# Fitting an antibody to a helical face of a STAS domain

A surface that mixes leucines and aromatic rings with histidines and glutamines poses a chemical problem: a binder must cover the hydrocarbon without stranding polar groups away from water. Here that surface belongs to a STAS domain-containing protein from Shewanella, and the binder is an antibody Fv. All structures and binding outcomes below are computed, and none comes from an experiment.

Target: MTQSPIRLASELTIRNIQQVHHDIAEQLTASDTLCIDASQLTRVDTSGAQLLYFLHHYCQTHHHAIEWTPPAEEVEHTLAELGLDATQIFALAQERIQE

Starting Fv: VH: EVQLVESGGGLVQPGGSLRLSCAASGFTFSNYHMNWVRQAPGKGLEWVGEIFTKPSKYTTHYAESVKGRFTISRDDSKNSLYLQMNSLKTEDTAVYYCARGIHPFLELFSDSGGIDPWGQGTTVTVSS VL: DIVMTQTPLSLSVTPGQPASISCKSSQSLLLYNGRYFLNWVLQKPGQSPQRLIYEGSYRASGVPDRFSGSGSGTDFTLKISRVEAEDVGVYYCMQYDPPTTFGQGTKLEIK

Computed backbone of the complex, before any changes:
């Protein structure tokens, strides 16, 4: 299956949340795996953080596969200040030693 | 218009089997989770189970009271939802509704959150 | 499973008077930005259930504005500002973060 990832801009905030959600929801209904490239993302507000949390929750409870290119560390710190676990949301597991 | 029409209800003896169908129209059936809900005579609503969509691997969940005896399936090409009921008991006597569901995350900026619509119901009577 | 508890289970109201139904969940139903995994449904005598409120406080299309939902977290309320004869039936709260669970129902009658 060929998928184009959803590419997030430098911010995820109340200003663009509806369009980002629309793109995500469309891919969730059309594809087996949601692919999101957050490599350009440096800023989230409370609305953006909530969207990321509920996307994670949705994918877990509905067994929907999601693959991330993770955001800059600023975003991880912002999520932590809001009480959210960026390692779970972006699947930032400690790399297993593979040779 | 969105419609859900259940069928297949009837009288059956304890230990018997029955298969319910729900025909869907007026929406893209394959995009929605589907539910079965029942109501025993004079009682409240009781969720029976659900089936997810293809991207969610058609995952099913069941109420404990029916687990192991009931099986939910769907055929997206026929816009149809099914409930296979085996080892029926008298307490399974109820009106059975199919109902369309969608997780509110998918519809955050619209008015379609939760379970809506419901079908008209089909009556199952388990009696000796 | 999330337990949904309704009070009262029965309510008798003079026409034109307000009514209030409480629903409590065993855990938070928070979805997103003040939205909750909570429906209120009405089952009129002899009819299928119909959705009144979704996401805790949003009125479904076609539902009269005398119905309102409020609450947060685990505590939710359905209010009818002025009860009419057509409002008789059984009201259920329900949550729809799988697996779906229902309250016991509140029967509304006109006295």
């Amino acid at each position: 299956m060929t998928q184009s990832p959803i590419r997030l801009a430098s911010e995820l905030t109340i200003r663009n949340i509806q369009q980002v959600h629309h793109d995500i929801a469309e891919q969730l209904t059309a594809s087996d795996t949601l692919c999101i490239d957050a490599s350009q993302l440096t800023r989230v507000d409370t609305s953006g953080a909530q969207l990321l949390y509920f996307l994670h929750h949705y994918c877990q409870t509905h067994h929907h596969a999601i693959e991330w290119t993770p955001p800059a560390e600023e975003v991880e710190h912002t999520l932590a200040e809001l009480g959210l676990d960026a390692t779970q949301i972006f699947a930032l597991a400690q790399e297993r030693i593979q040779e | 218009e969105v419609q859900l029409v259940e069928s297949g209800g009837g009288l059956v003896q304890p230990g018997g089997s029955l298969r319910l169908s729900c025909a869907a129209s007026g929406f893209t059936f394959s995009n929605y989770h589907m539910n079965w809900v029942r109501q025993a005579p004079g009682k409240g609503l009781e969720w029976v189970g659900e089936i997810f969509t293809k991207p969610s691997k058609y995952t099913t969940h069941y109420a404990e009271s029916v687990k192991g005896r009931f099986t939910i399936s769907r055929d997206d090409s026929k816009n149809s939802l099914y409930l296979q009921m085996n080892s029926l008991k008298t307490e399974d006597t109820a009106v059975y509704y199919c109902a369309r569901g969608i997780h509110p995350f998918l519809e955050l900026f619209s008015d379609s959150g939760g379970i809506d619509p419901w079908g008209q119901g089909t009556t199952v009577t388990v009696s000796s | 499973d999330i337990v949904m508890t309704q009070t009262p289970l029965s309510l008798s109201v003079t026409p034109g008077q307000p009514a209030s139904i409480s629903c409590k969940s065993s855990q938070s139903l928070l979805l997103y930005n003040g939205r909750y995994f909570l429906n209120w449904v009405l089952q009129k005598p002899g009819q299928s259930p119909q959705r009144l409120i979704y996401e805790g406080s949003y009125r479904a299309s076609g539902v009269p504005d005398r119905f309102s939902g409020s609450g947060s977290g685990t505590d939710f309320t359905l209010k009818i500002s002025r009860v009419e004869a057509e409002d008789v039936g059984v009201y259920y709260c329900m949550q729809y973060d799988p697996p779906t669970t229902f309250g016991q129902g509140t029967k509304l009658e006109i006295k």

Numbering runs sequentially along each chain. Binder residues are marked VH or VL, and unmarked residues belong to the target. Each trial edits the template, the best design so far.

## Trial 1: VH 33 and 114

The edits are VH histidine 33 to aspartate and VH glycine 114 to serine. The histidine rests against target His62, while the glycine makes no lasting contact.

Predicted binding is improved, and both edits enter the template. VH Asp33 hydrogen-bonds to His62, and VL Pro98 gains contact with Thr61. A carboxylate plausibly suits the imidazole, though an indirect contribution from VH Ser114 cannot be excluded.

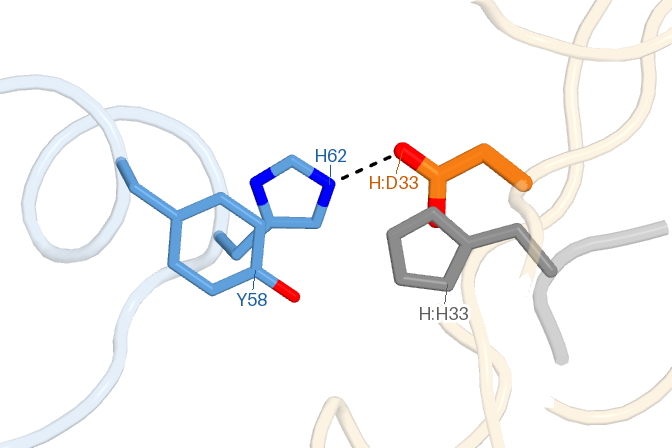
VH histidine 33 (gray) to aspartate (orange), with target Tyr58 and His62 (blue). The close-ups each come from a single predicted structure, whose polar contacts are dashed; the description keeps to bonds found in a majority of the models.

## Trial 2: VL 32, 34 and 98

This trial changes VL tyrosine 32 to threonine, VL glycine 34 to leucine and VL proline 98 to tyrosine. The original tyrosine hydrogen-bonds to Ser47 and touches Gln50; the proline meets Thr61.

The predicted loss is large. No reliable pose emerges, so blaming the missing ring is conjecture.

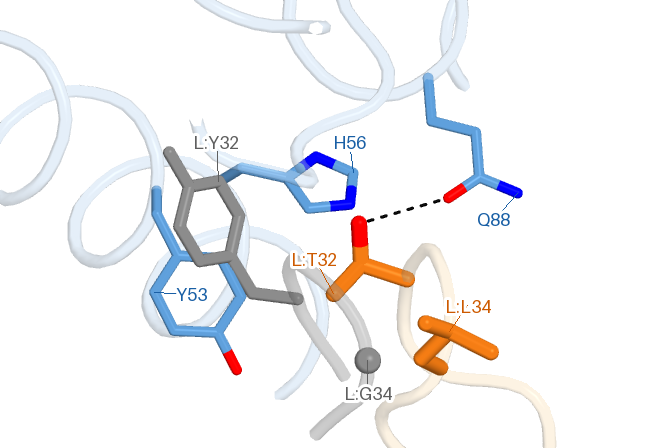
VL tyrosine 32 to threonine and glycine 34 to leucine, with Tyr53, His56 and Gln88.

## Trial 3: VH 103, VL 31 and 97

VH histidine 103 to isoleucine accompanies VL leucine 31 to tryptophan and VL aspartate 97 to asparagine. The histidine touches Tyr58 and His62, the leucine meets Phe54, and the aspartate hydrogen-bonds to His57.

Predicted binding is weaker. VH Ile103 keeps both neighbors, but VL Trp31 only grazes Tyr53 and His57, and VL Asn97 loses the hydrogen bond. The VL edits seem the likelier cause.

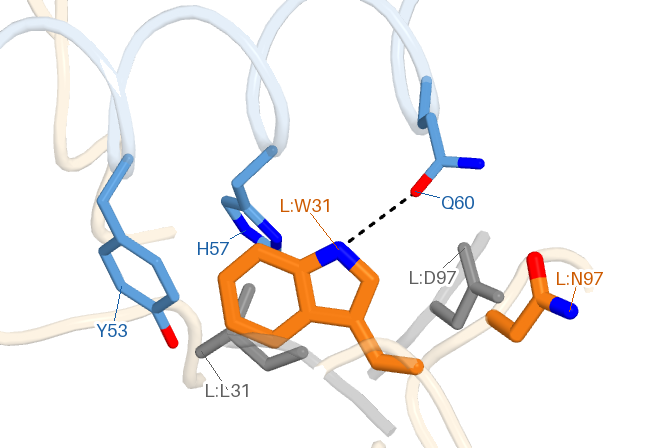
VL leucine 31 to tryptophan and aspartate 97 to asparagine, with Tyr53, His57 and Gln60.

## Trial 4: VH 52 and 53

The edits are VH phenylalanine 52 to arginine and VH threonine 53 to serine. Only the phenylalanine has a steady partner, His62.

Predicted affinity decreases sharply, and the pose is uncertain. A flexible cation may be a poor substitute for a ring beside histidine.

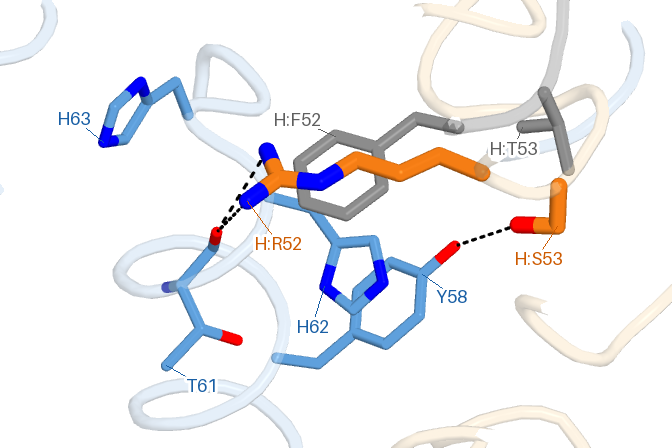
VH phenylalanine 52 to arginine and threonine 53 to serine, with Tyr58, Thr61, His62 and His63.

## Trial 5: VH 33 and 105

VH aspartate 33 to tyrosine is paired with VH phenylalanine 105 to leucine. The aspartate bonds to His62, while the phenylalanine nestles among His21, Ile24, Leu28, Leu51, Phe54, Leu55 and Tyr58.

The variant greatly underperforms in silico, with no dependable pose. Leucine may underfill this hydrophobic pocket, but the carboxylate disappears too.

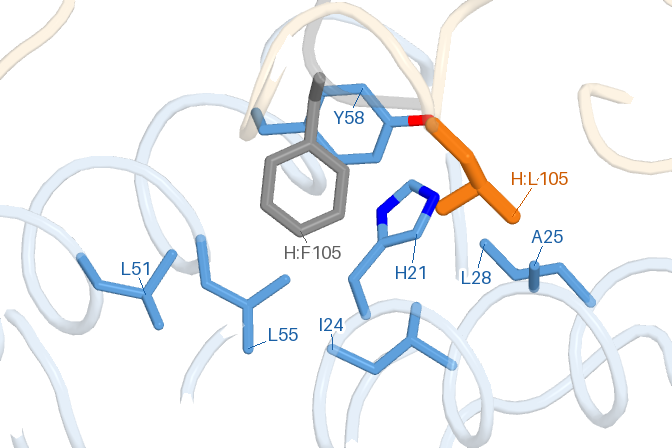
VH phenylalanine 105 to leucine, with His21, Ile24, Leu28, Leu51 and Leu55.

## Trial 6: VH 109 and 116, VL 33

This trial changes VH phenylalanine 109 to glycine, VH aspartate 116 to valine and VL asparagine 33 to leucine. The phenylalanine covers Ile17, Gln18 and His21, the aspartate has no steady partner, and the asparagine brushes Gln50.

The predicted gain is large, and all three edits are kept. In a shifted pose, VL Leu33 lies against Ile17 and Ser47 and hydrogen-bonds through its backbone to Gln50. Neither new VH residue holds a contact. The leucine's nonpolar packing may help, but its effect cannot be separated from theirs.

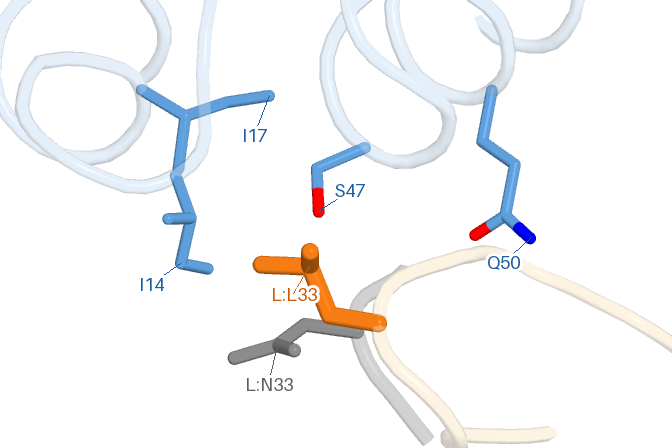
VL asparagine 33 to leucine, with Ile14, Ile17, Ser47 and Gln50.

## Trial 7: VH 55 and 105

The edits are VH proline 55 to serine, beside His64, and VH phenylalanine 105 to isoleucine, in the hydrophobic pocket.

Predicted binding is much weaker. The pose moves, and VH Ser55 bonds to the Leu28 backbone. VH Ile105 touches only Ala25 and loses the backbone hydrogen bond to His21. As with leucine, a smaller aliphatic group seems unable to replace the ring.

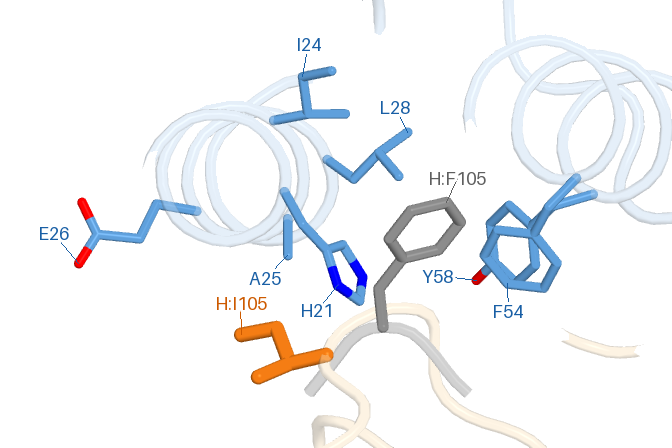
VH phenylalanine 105 to isoleucine, with His21, Ala25, Leu28, Phe54 and Tyr58.

## Trial 8: VH 53 and 55, VL 37

VH threonine 53 to arginine joins VH proline 55 to glycine and VL phenylalanine 37 to leucine. The proline touches His64 and the phenylalanine Phe54.

A large predicted loss follows, although VH Arg53 bonds to the Leu28 backbone and VL Leu37 still meets Phe54. VH Gly55 merely skims Asp32 and His64. Replacing rigid proline may loosen the loop.

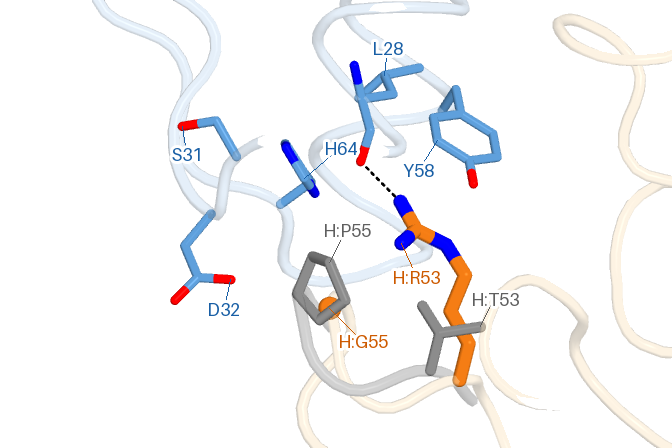
VH proline 55 to glycine and threonine 53 to arginine, with Leu28, Asp32 and His64.

## Trial 9: VL 32, 33 and 97

The edits are VL tyrosine 32 to serine, VL leucine 33 to asparagine and VL aspartate 97 to threonine. The tyrosine bonds to His21 and touches Ile17, Gln50, Leu51 and Phe54. The leucine contacts Ile17, Ser47 and Gln50, and the aspartate bonds to His57.

Predicted binding is greatly reduced. In an altered pose, VL Ser32 meets only Tyr53, VL Asn33 makes glancing contacts, and VL Thr97 disengages. Losing packing and hydrogen bonds together probably explains the drop.

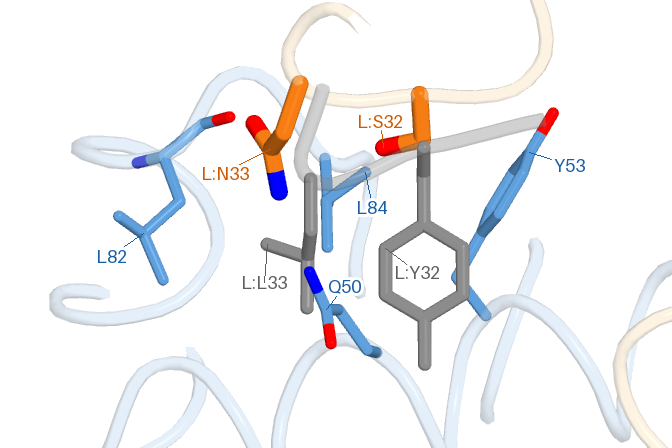
VL tyrosine 32 to serine and leucine 33 to asparagine, with Gln50, Tyr53, Leu82 and Leu84.

## Trial 10: VH 33, 103 and 116

This trial changes VH aspartate 33 to histidine, VH histidine 103 to glutamine and VH valine 116 to aspartate. The first two old residues hydrogen-bond to His62 and Tyr58, respectively.

Predicted affinity decreases steeply. VH His33 touches His62 without bonding, and VH Gln103 scarcely reaches Tyr58. The two missing bonds are a likely cost.

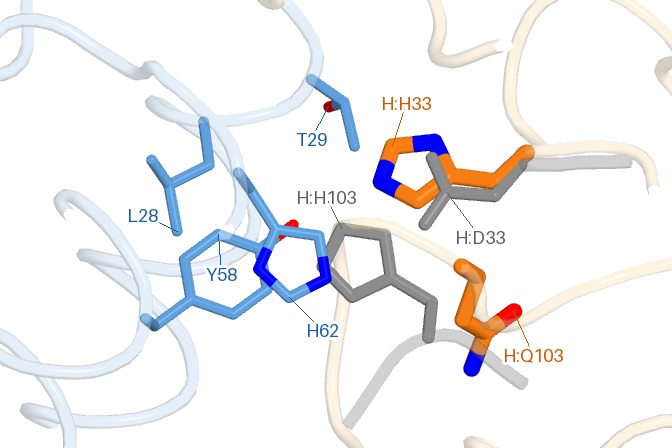
VH histidine 103 to glutamine and aspartate 33 to histidine, with Tyr58 and His62.

## Trial 11: VH 103 and 109, VL 56

VH histidine 103 to asparagine accompanies VH glycine 109 to phenylalanine and VL glycine 56 to alanine. The histidine bonds to Tyr58, and neither glycine holds a contact.

The variant outperforms the template in silico and replaces it. The pose adjusts: VH Asn103 rests on Tyr58 without a hydrogen bond, VH Phe109 again covers Ile17, Gln18 and His21, and VH Leu108 reaches Leu51. The added packing plausibly helps, which suggests that trial 6 gains despite removing this ring.

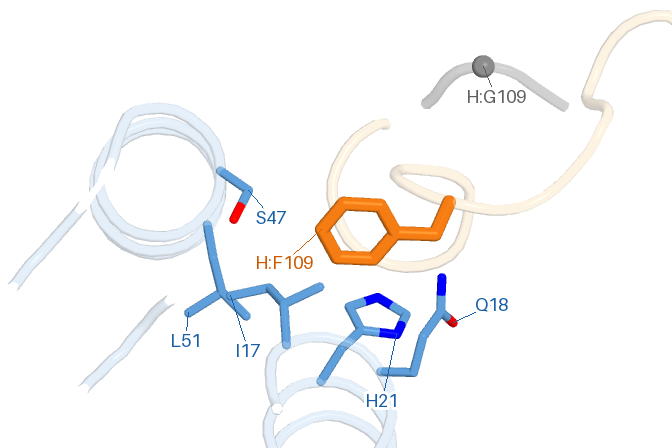
VH glycine 109 to phenylalanine, with Ile17, Gln18 and His21.

## Trial 12: VH 52, 103 and 109

The edits are VH phenylalanine 52 to threonine, VH asparagine 103 to leucine and VH phenylalanine 109 to leucine. The old residues meet His62, Tyr58 and the patch around Gln18, respectively.

Predicted binding is far weaker, and no trustworthy pose results. Removing two contacting rings may sacrifice too much buried surface.

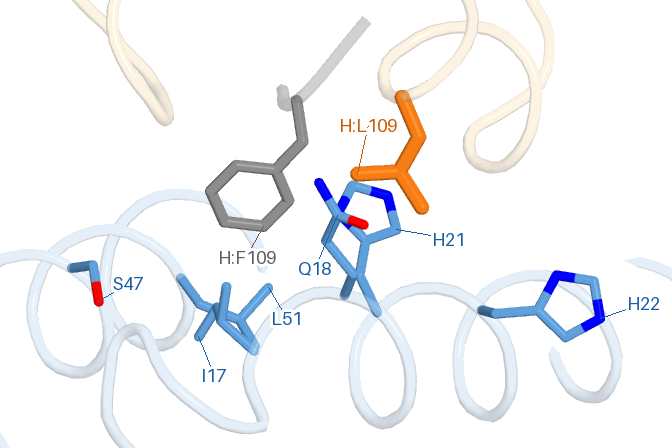
VH phenylalanine 109 to leucine, with Ile17, Gln18 and His21.

## Trial 13: VH 31 and 53

VH asparagine 31 to histidine is paired with VH threonine 53 to tryptophan. The asparagine touches Thr29, and the threonine brushes Tyr58.

Predicted binding is reduced. VH His31 keeps Thr29, while VH Trp53 covers Leu28 and Thr29 and bonds to Tyr58. However, VH Asn103 loses Tyr58 and VH Phe105 loses Leu51, so the bulky indole may disturb its neighbors.

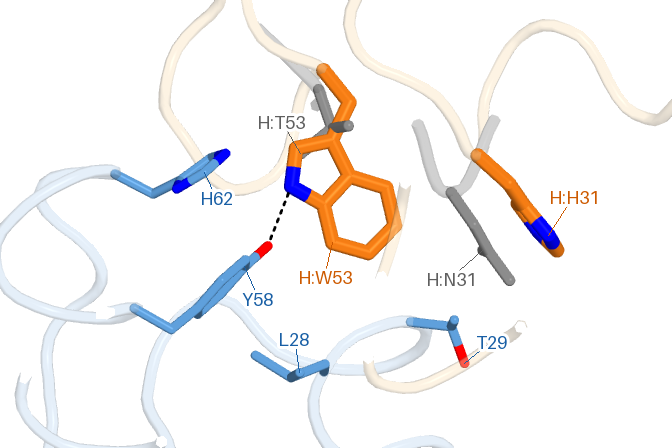
VH threonine 53 to tryptophan and asparagine 31 to histidine, with Leu28, Thr29 and Tyr58.

## Trial 14: VH 33, 55 and 103

This trial changes VH aspartate 33 to histidine, VH proline 55 to arginine and VH asparagine 103 to phenylalanine. The aspartate bonds to His62, the proline touches Thr29 and Ser31, and the asparagine meets Tyr58.

The predicted loss is large. Yet VH Arg55 forms a salt bridge with Asp32 and bonds to the Ala30 and Ser31 backbone, VH His33 bonds to His62, and VH Phe103 retains Tyr58. The cost may lie in the shifted pose, which separates VH Leu108 from Leu51 and Phe54.

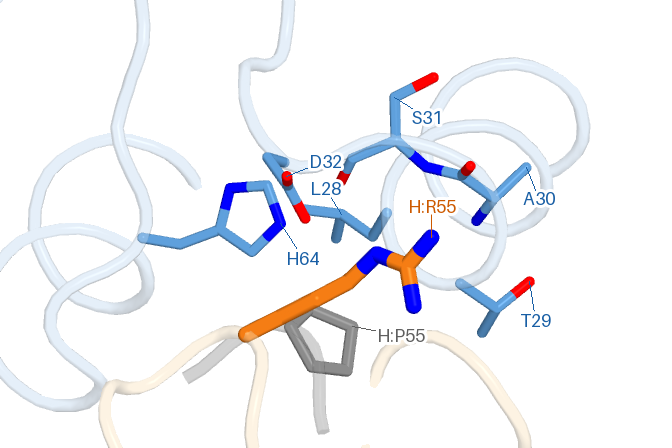
VH proline 55 to arginine, with Thr29, Ala30, Ser31 and Asp32.

## Trial 15: VH 55, 56 and 109

VH proline 55 to isoleucine joins VH serine 56 to leucine and VH phenylalanine 109 to methionine. The proline meets Thr29 and Ser31, the serine His62, and the phenylalanine the Gln18 patch.

The variant underperforms in silico by a wide margin. Without a credible pose, contacts cannot explain why.

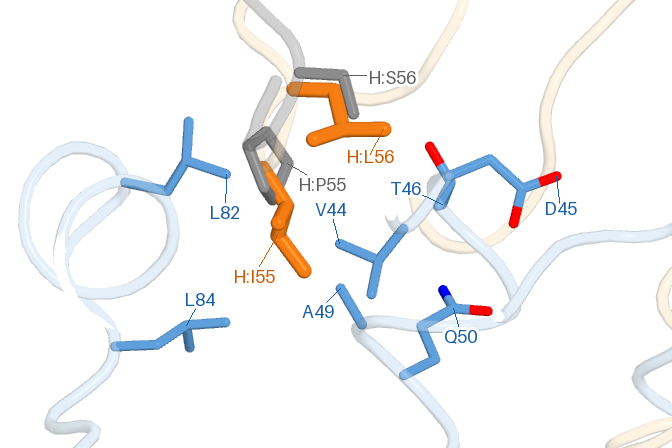
VH proline 55 to isoleucine and serine 56 to leucine, with Thr46, Gln50 and Leu82, the old binder overlaid on the new pose.

## Trial 16: VH 103 and VL 33

The edits are VH asparagine 103 to leucine and VL leucine 33 to lysine. The asparagine rests on Tyr58, while the old leucine now only grazes Thr46 and Gln50.

Predicted affinity decreases. Both replacements make marginal contacts, VH Leu106 loses Ala25, and VH Phe109 loses Gln18. Looser seating of that VH loop may be responsible.

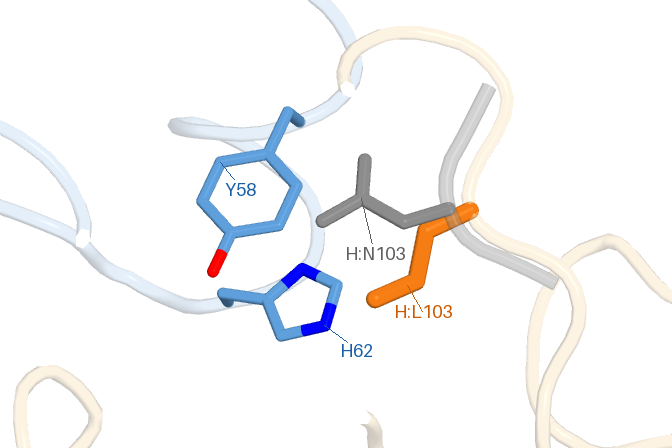
VH asparagine 103 to leucine, with Tyr58 and His62.

## Trial 17: VH 103 and VL 31

VH asparagine 103 to histidine accompanies VL leucine 31 to glycine. The asparagine meets Tyr58, and the leucine lies against Tyr53, Phe54 and His57.

Predicted binding is sharply reduced. VH His103 touches His62, and VL Gly31 holds no contact. Because earlier templates accommodate this histidine, uncovering three target rings seems the greater cost.

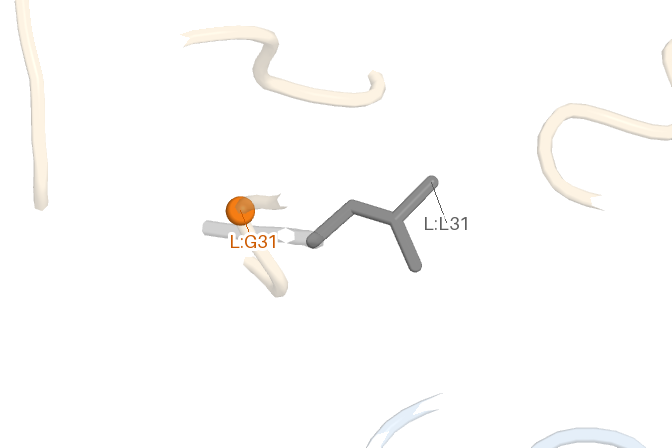
VL leucine 31 to glycine, with no target residue near enough to draw.

## Trial 18: VH 55, 104 and 109

This trial changes VH proline 55 to serine, VH proline 104 to aspartate and VH phenylalanine 109 to methionine. The first proline touches Thr29 and Ser31, the second Phe54, and the phenylalanine Ile17, Gln18 and His21.

Predicted binding is much weaker. VH Ser55 and VH Asp104 make only faint contacts, and VH Met109 keeps just His21. Thinner packing and a charge near hydrophobic surface may both contribute.

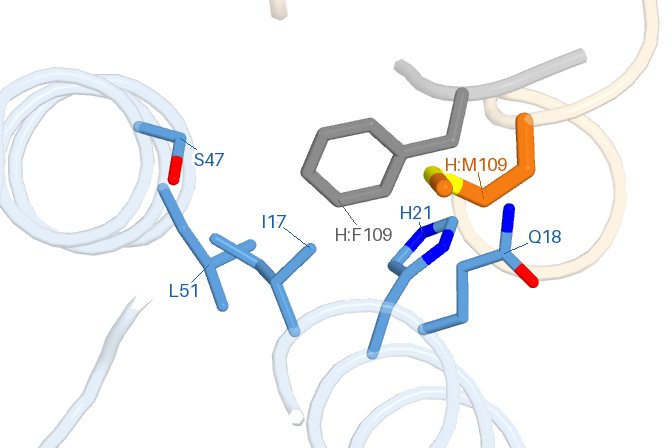
VH phenylalanine 109 to methionine, with Ile17, Gln18 and His21.

## The resulting design and what the target wants

The best design is the template from trial 11, with predicted binding far stronger than at the start. It carries VH Asp33, VH Asn103, VH Ser114, VH Val116, VL Leu33 and VL Ala56.

Final Fv: VH: EVQLVESGGGLVQPGGSLRLSCAASGFTFSNYDMNWVRQAPGKGLEWVGEIFTKPSKYTTHYAESVKGRFTISRDDSKNSLYLQMNSLKTEDTAVYYCARGINPFLELFSDSGSIVPWGQGTTVTVSS VL: DIVMTQTPLSLSVTPGQPASISCKSSQSLLLYLGRYFLNWVLQKPGQSPQRLIYEASYRASGVPDRFSGSGSGTDFTLKISRVEAEDVGVYYCMQYDPPTTFGQGTKLEIK

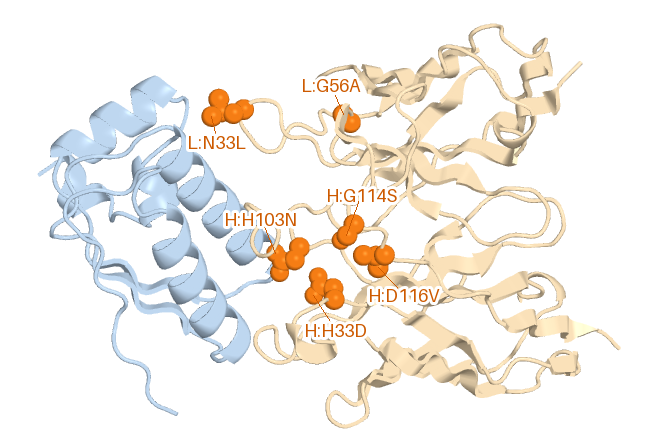
The final complex, with the target pale blue, the binder pale orange and side chains that differ from the start as orange spheres.

The predictions favor a hydrophobic center built on the third VH binding loop. VH Phe105 fills the pocket lined by Ile24, Leu28, Leu51, Phe54 and Leu55, supported by VH Pro104, VH Leu106 and VH Leu108, while VH Phe109 covers Ile17, Gln18 and His21. VL Leu31 and VL Tyr32 extend the packing around Tyr53. Leucine is also favored at VL 33, although its final contacts are slight.

At the rim, the predictions favor aspartates facing histidines: VH Asp33 at His62 and VL Asp97 at His57. They also favor a ring at VH 52, proline at VH 55 and compact asparagine at VH 103.

They disfavor shrinking the contacting aromatics, replacing the interface prolines, or adding rim bonds at the expense of central packing. Since every trial combines edits, each single-position preference remains an inference.